# Side-chain changes in a minibinder for the aspartate carbamoyltransferase regulatory chain

The target is the aspartate carbamoyltransferase regulatory chain from *Methanococcoides burtonii*.

Target sequence: MSSDDQHIREIRVHPIENGTVIDHINAGQALNVLKILNIPTSSSRVVSVLINAPSVHGRKDVVKIEGRELNVEEVDKIALIAPNATINIIRDFEVSDKDIVHIHSQIEGVVRCINPNCISNSNEPVTSKFAVSSNGQRTILRCSYCERIISDDIGEHLL

Starting binder sequence: SVPFVDKEFQLGNRLIAIVADAKYFKKTLDYFADRGWKPVAINIAKDKDGRLYQVILFRNDDLPQ

The predicted pose of the binder on its target:
């Protein structure tokens, strides 16, 4: 086996002992997941990302984070942009827990309204607030103040 | 040369950018996206001193392999 083959195989078989694998991220959303997790800026962890990888039902992104488990706030934000994602907690090289993301009916302080005239975008101390719904395939946000809709680009408006 | 990218290597329609300072991660993505390069894989790894660096693999489908 050549040294190139060994190097490639070592990369492909580099398991995480403890950490999180976020699988089945809607293709194109991995960078928004990194933004939600403040990676790499606040990360001291090894991270691997695959973008637009083949999946049984089309294309997906995957994020693998060594030594880090997600908190509830992070999971809630990920659910908005990747509602089909699975969060796999790895302990001792095994899947220890598997969370299906849960979408809340209302969110506050997570998304900036796209209406520049919205009271939540003013100098007033008004926190953004959205009603959350789904049409079966994607998440729809309706601003509680001005009723503007955000659906196709939620990740671009995360606070 | 790109001053906020520590090393870059291009082979055909693939390009690897190595970024030592995480504050330039988004700027690096934007710079190469403006030039037709789409990210395919990203690794945040540690060097021998334990310092983190970012390795980004890009592909440009407008270029020959």
């Amino acid at each position: 086996m050549s040294s190139d083959d060994q190097h490639i195989r070592e990369i492909r078989v580099h398991p995480i002992e403890n950490g999180t694998v976020i699988d089945h991220i809607n293709a194109g959303q991995a960078l928004n997941v990194l933004k939600i997790l403040n990676i790499p800026t606040s990360s001291s962890r090894v991270v691997s990302v695959l973008i637009n990888a083949p999946s049984v039902h089309g294309r997906k992104d995957v994020v693998k984070i060594e030594g880090r488990e997600l908190n509830v706030e992070e999971v809630d934000k990920i659910a908005l942009i990747a509602p089909n994602a699975t969060i796999n907690i790895i302990r001792d090289f095994e899947v220890s827990d598997k969370d299906i993301v849960h979408i809340h009916s209302q969110i506050e302080g997570v998304v900036r309204c796209i209406n520049p005239n919205c009271i939540s975008n003013s100098n007033e101390p008004v926190t953004s607030k959205f009603a959350v719904s789904s049409n079966g395939q994607r998440t729809i946000l309706r601003c509680s103040y001005c009723e503007r809709i955000i659906s196709d680009d939620i990740g671009e408006h995360l606070l | 040369s790109v001053p906020f990218v520590d090393k870059e290597f291009q082979l055909g329609n693939r390009l690897i950018a190595i970024v030592a300072d995480a504050k330039y991660f988004k700027k690096t993505l934007d710079y190469f996206a403006d030039r037709g390069w789409k990210p395919v894989a990203i690794n945040i790894a540690k060097d021998k001193d334990g310092r983190l660096y970012q390795v980004i693999l890009f592909r440009n489908d407008d270029l020959p392999q």

Every structure and every effect on binding is a computed judgment about a modelled interface, not a measurement.

## Round 1: Ala45Glu

Predicted affinity rises with Ala45Glu, in strand 3 of the binder, and this variant becomes the current lead. Neither alanine nor glutamate keeps a steady contact with the target, although binder Ile16 now rests against target His7. The effect may be indirect, since the contacts at position 45 do not explain it.

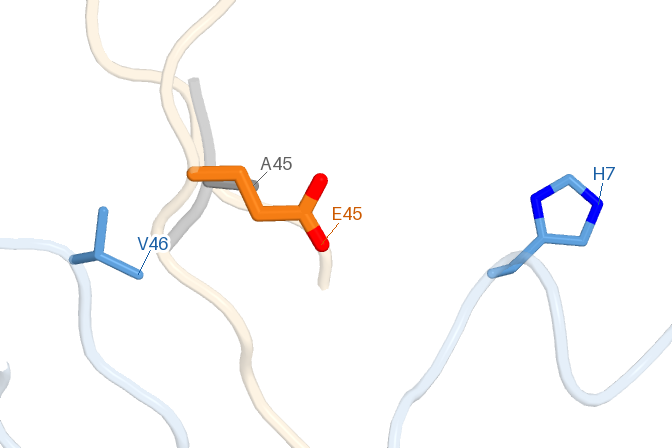
Ala45Glu near target His7 and Val46, with the old side chain in gray, the new one in orange and target residues in blue. Each close-up shows one of several predicted models, with close polar atoms joined by dashes; only those that persist from model to model count as bonds in the text.

## Round 2: Phe25Leu/Gln54Met

With Phe25Leu/Gln54Met, predicted affinity falls sharply, and the pair is dropped. In the current lead, Phe25 in helix 1 lies against target Leu34 and Pro40, and Gln54 in strand 4 meets the same proline. The smaller leucine only grazes Leu34, and methionine finds no lasting partner. Uncovering Pro40 probably costs more than a new contact between binder Lys46 and target Ser44 returns, but this round cannot separate the two changes.

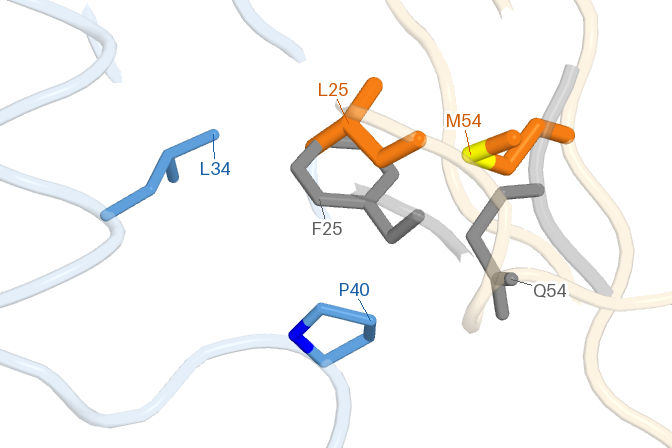
Phe25Leu/Gln54Met with target Leu34 and Pro40.

## Round 3: Ile42Leu

Ile42Leu, in strand 3, makes predicted affinity fall, so isoleucine stays. Either residue forms a backbone hydrogen bond with target Val49 and packs against it. With the partners unchanged, the cause is uncertain. Isoleucine branches at its β-carbon and favors an extended backbone, so it may support this strand pairing better.

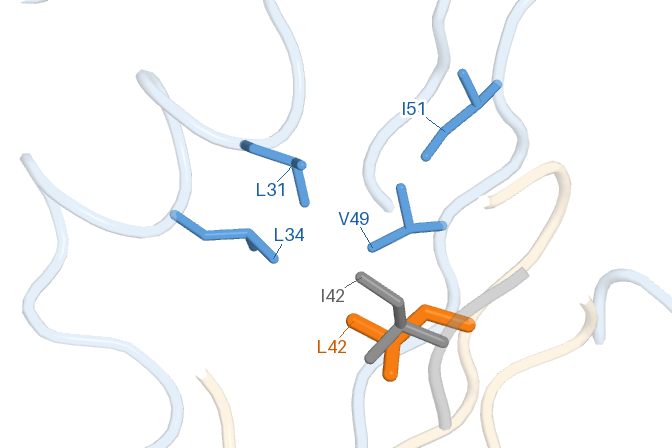
Ile42Leu among target Leu31, Leu34, Val49 and Ile51.

## Round 4: Ile42Tyr

Predicted affinity falls steeply with Ile42Tyr, and the current lead stands. Tyrosine preserves the hydrogen bond and packing with target Val49 and also reaches target Leu34, while binder Asn43 gains packing against target Ile11 and Ser48. Extra contacts do not guarantee a better fit. Like leucine, tyrosine lacks β-branching, and its large ring and polar hydroxyl may be awkward in this aliphatic site.

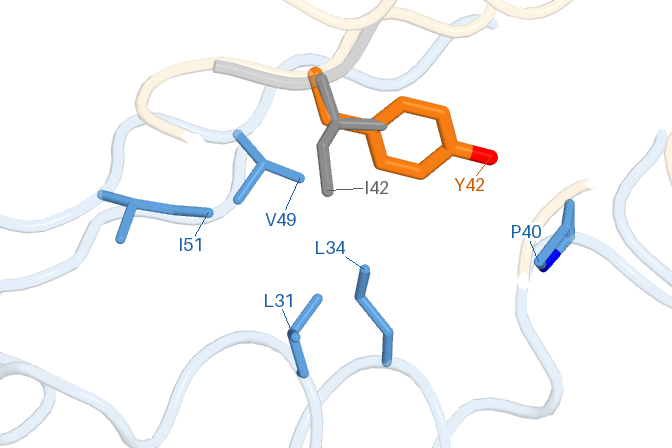
Ile42Tyr with target Leu31, Leu34, Pro40, Val49 and Ile51.

## Round 5: Ile44Leu

Ile44Leu, further along strand 3, brings a large fall in predicted affinity and is set aside. Leucine retains the packing against target Pro40 and Val47 and the backbone hydrogen bond to Val47. Binder Phe25, however, loses touch with target Leu34. The shape of isoleucine may therefore help seat the binder's helix as well as its strand.

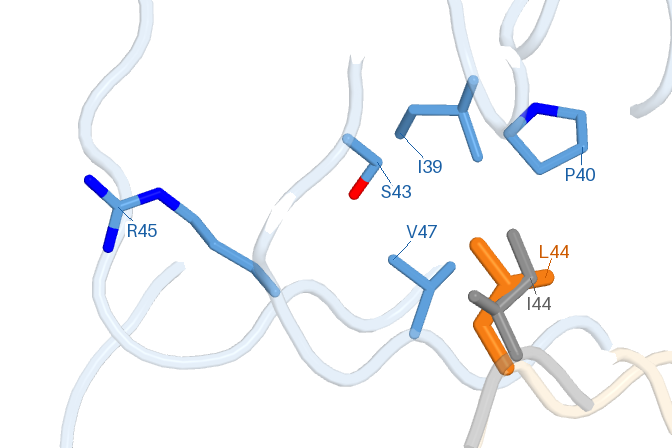
Ile44Leu beside target Ile39, Pro40, Ser43, Arg45 and Val47.

## Round 6: Leu57Val

Leu57Val, in strand 4, leaves predicted affinity about level and is not adopted. Neither side chain engages the target consistently, so shortening the leucine apparently takes nothing from the interface.

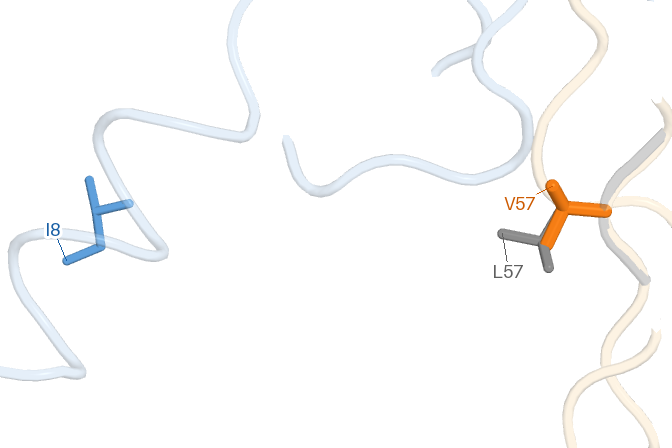
Leu57Val near target Ile8.

## Round 7: Leu57Tyr

With Leu57Tyr, predicted affinity rises, and the change joins Ala45Glu in the current lead. Tyrosine packs against Ile11 in the target's N-terminal loop, which neither leucine nor valine does. Binder Phe9 also meets target Ile8, and binder Asn43 gains a hydrogen bond to the backbone of target Arg12. The longer aromatic side chain plausibly gives this loop a surface to settle on.

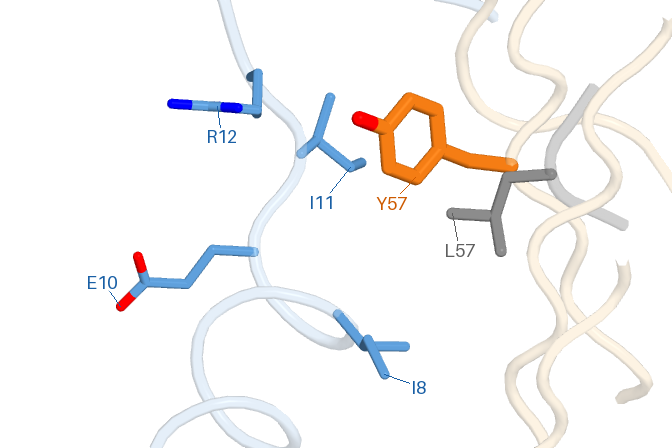
Leu57Tyr with target Ile8, Glu10, Ile11 and Arg12.

## Round 8: Val40Phe/Lys46Gln

Predicted affinity falls with Val40Phe/Lys46Gln, both in strand 3, and neither is kept. Phenylalanine maintains valine's backbone hydrogen bond to target Ile51 and adds packing against target Ile11. Glutamine only brushes target Val46, where lysine lies against it. Elsewhere, binder Leu52 reaches target Arg45, while binder Phe9 parts from target Ile8. The new ring may disturb the target's N-terminal loop, though either change could be responsible.

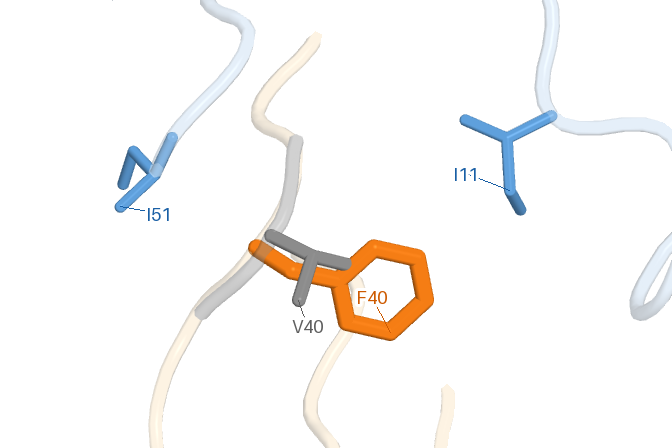
Val40Phe with target Ile11 and Ile51.

## Round 9: Phe25Leu

Made alone, Phe25Leu causes predicted affinity to fall sharply, so phenylalanine remains. Leucine still contacts target Pro40 but gives up target Leu34, and binder Gln54 loses its own contact with Pro40. Leucine seems too short to fill this hydrophobic site, which could be enough to account for the result of round 2.

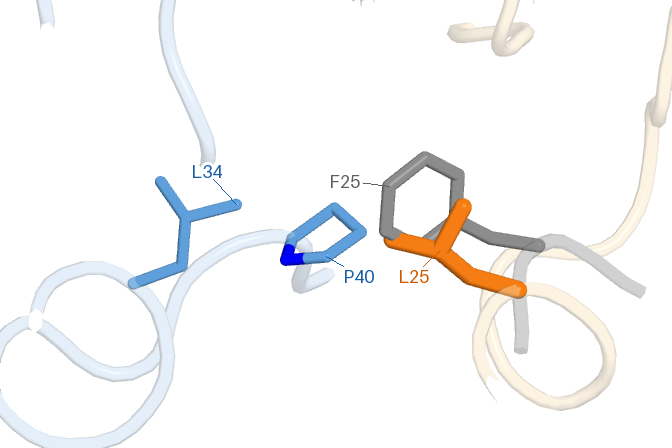
Phe25Leu beside target Leu34 and Pro40.

## Round 10: Asn43Glu

Asn43Glu, in strand 3, produces a large fall in predicted affinity and is discarded. Asparagine hydrogen-bonds to target Ser48 and the backbone of target Arg12, whereas glutamate merely leans on target Ile11. The binder shifts: its Phe9 and Ile16 leave target Ile8, its Gln54 leaves target Pro40, and its Leu15 meets target Asp4. A likely reason is that a carboxylate cannot donate hydrogen bonds as an amide does, and its charge is costly to shield from water.

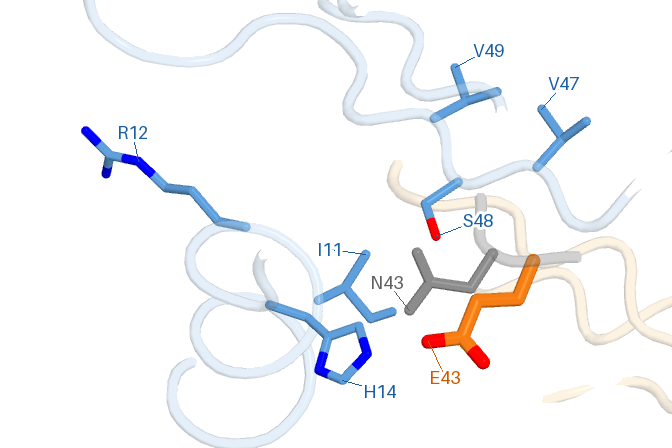
Asn43Glu among target Ile11, Arg12, His14, Val47, Ser48 and Val49.

## Round 11: Phe9Glu/Lys26Trp

Predicted affinity rises with Phe9Glu/Lys26Trp, and both changes enter the current lead. In binder helix 1, Lys26 has no stable target partner, but tryptophan spreads across Leu31, Leu34 and Lys35 of the target's helix. Its broad indole ring suits the leucines and the aliphatic stem of the lysine. In binder strand 1, Glu9 trades phenylalanine's packing against target Ile8 for a glancing contact with target Arg9. Tryptophan offers the more visible explanation, but neither change is tested alone.

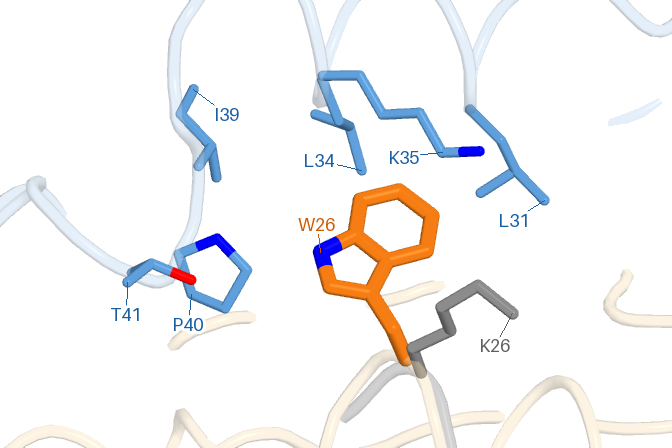
Lys26Trp with target Leu31, Leu34, Lys35, Ile39, Pro40 and Thr41.

## Round 12: Asn43Phe

Predicted affinity holds roughly steady with Asn43Phe, and the current lead keeps asparagine. The hydrogen bond to target Ser48 gives way to packing against target Ile11, Val13 and Ser48. Nonpolar contact appears to make up for the lost bond, which suggests that glutamate's penalty in round 10 owes more to charge than to size.

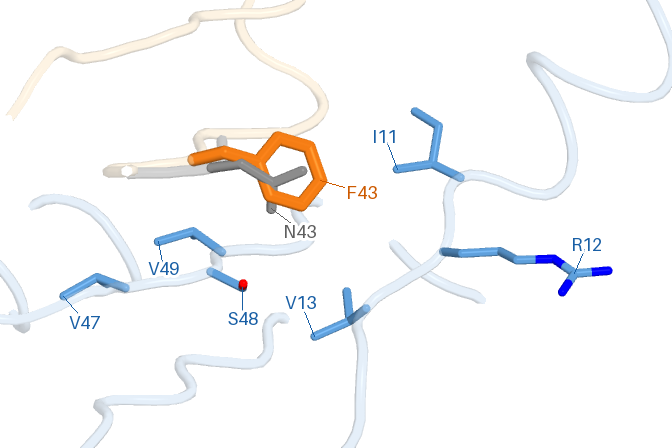
Asn43Phe among target Ile11, Arg12, Val13, Val47, Ser48 and Val49.

## Round 13: Trp26Met/Val40Phe

Trp26Met/Val40Phe makes predicted affinity fall and is not carried forward. Methionine keeps none of tryptophan's contacts with the target helix. Binder Phe40 retains the backbone bond to target Ile51 and adds packing against target Ile8 and Ile11. The binder moves, bringing its Leu15 to target His7 and separating its Ala41, Lys46 and Gln54 from target Ile11, Val46 and Pro40, respectively. Both variants containing Val40Phe fare worse, but here the loss of tryptophan is also a plausible cause.

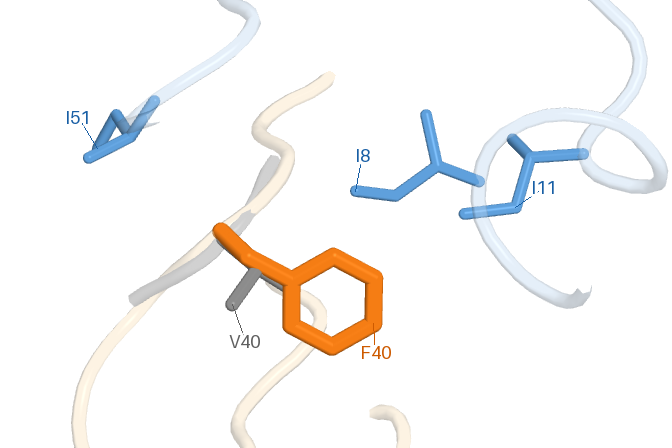
Val40Phe beside target Ile8, Ile11 and Ile51.

## Round 14: Phe25Met

With Phe25Met, predicted affinity is essentially unchanged, and the current lead stays. Methionine contacts target Pro40 but not Leu34. Binder Leu29 and Gln54 lose target Leu31 and Pro40, respectively, while binder Trp26 gains a hydrogen bond to the backbone of target Ile39.

Leucine suffers similar losses in round 9 and fares much worse, so those losses alone cannot decide the outcome. The longer, flexible methionine may fill the site better, or Trp26, absent from the leucine variants, may compensate.

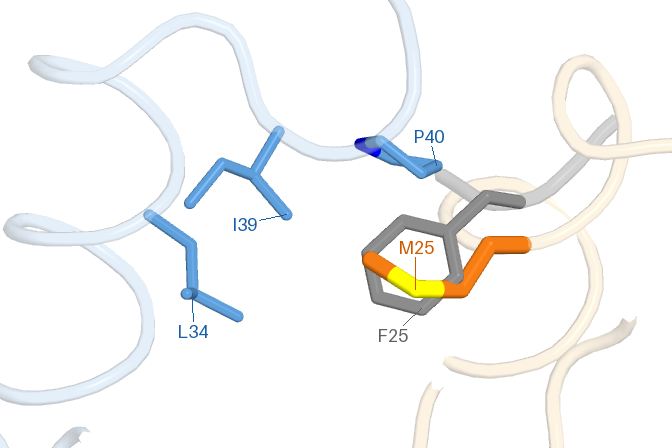
Phe25Met with target Leu34, Ile39 and Pro40.

## Round 15: Lys46Gln

Lys46Gln on its own leaves predicted affinity about where it is, and lysine is retained. Both side chains rest against target Val46, so the positive charge seems dispensable. This points toward Val40Phe as the liability in round 8, although the current lead has changed since then.

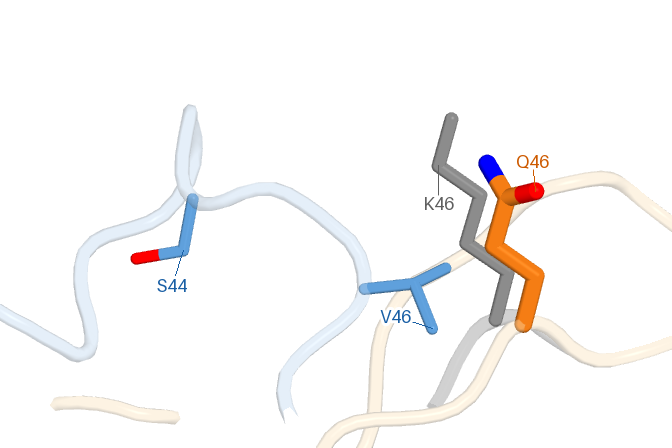
Lys46Gln near target Ser44 and Val46.

## Round 16: Leu11Asp/Trp26Phe

Predicted affinity shows no clear change with Leu11Asp/Trp26Phe, and the pair is not taken up. In binder strand 1, aspartate gives up only leucine's faint contact with target Ile8. Binder Phe26 holds on to target Lys35 but not Leu31 or Leu34. A smaller aromatic ring may be sufficient here, unless the two changes offset each other.

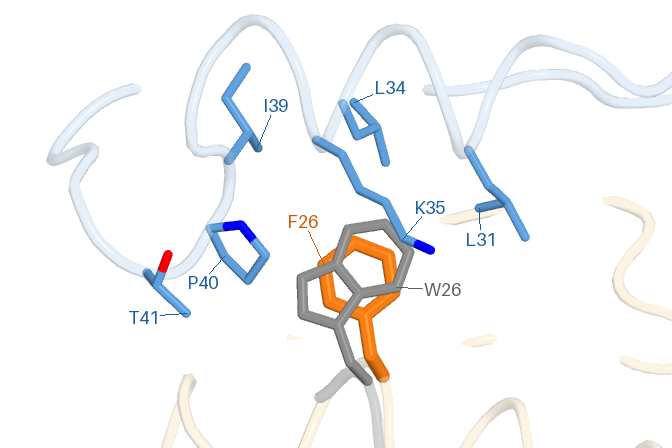
Trp26Phe with target Leu31, Leu34, Lys35, Ile39, Pro40 and Thr41.

## Round 17: Lys46Ser

Lys46Ser keeps predicted affinity about level and does not displace the current lead. The short serine loses lysine's packing against target Val46, while binder Ala22 picks up target Thr41. Together with round 15, this suggests that the Val46 contact is minor or easily replaced.

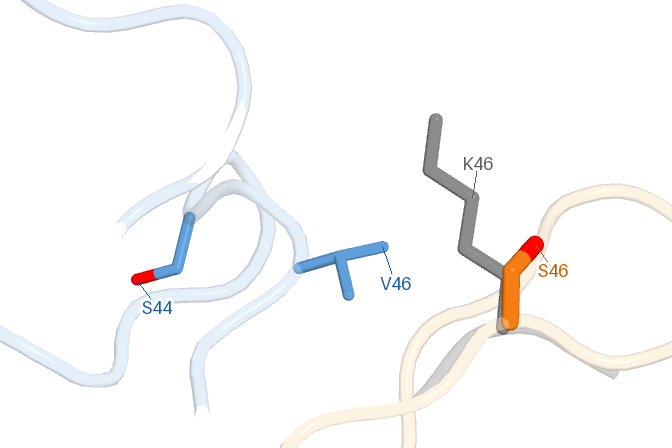
Lys46Ser near target Ser44 and Val46.

## The final design and what the target wants

The best design overall comes from round 11 and carries Phe9Glu/Lys26Trp/Ala45Glu/Leu57Tyr. Its predicted affinity is far above that of the starting binder, and its interface is modelled with confidence.

Final binder sequence: SVPFVDKEEQLGNRLIAIVADAKYFWKTLDYFADRGWKPVAINIEKDKDGRLYQVIYFRNDDLPQ

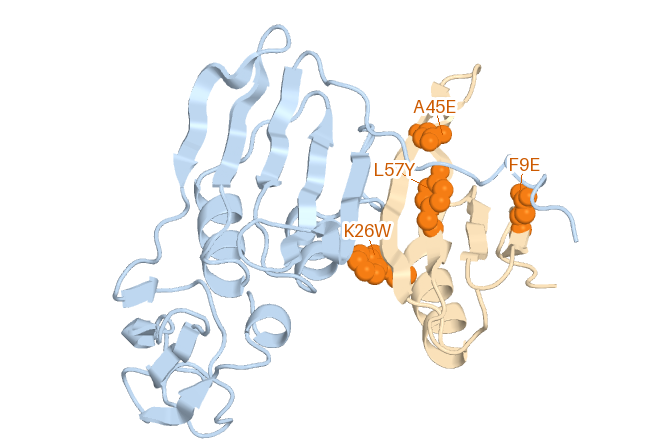
The whole final complex, with the target in pale blue, the binder in pale orange and the side chains that differ from the start as orange spheres.

The predictions favor a binder that pairs a strand with the target's own, through backbone hydrogen bonds from binder Val40, Ile42 and Ile44 to target Ile51, Val49 and Val47. They prefer β-branched hydrophobic side chains along this strand. Even leucine is disfavored at 42 and strongly so at 44, as is tyrosine at 42. Phenylalanine at 40 is suspect, though it is only tried in pairs. Binder position 43 accepts hydrogen-bonding asparagine or nonpolar phenylalanine, but glutamate is best avoided.

Beside the strand, the predictions favor hydrophobic cover for target Leu31, Leu34 and Pro40. Binder position 25 does well with phenylalanine, tolerates methionine when Trp26 is present, and does poorly with leucine. An aromatic residue at binder position 26 appears useful, on the evidence of paired changes, and tyrosine at 57 supplies the reach to meet target Ile11. Glutamate is preferred to alanine at binder position 45, for reasons the contacts leave open, while position 46 accepts lysine, glutamine or serine about equally.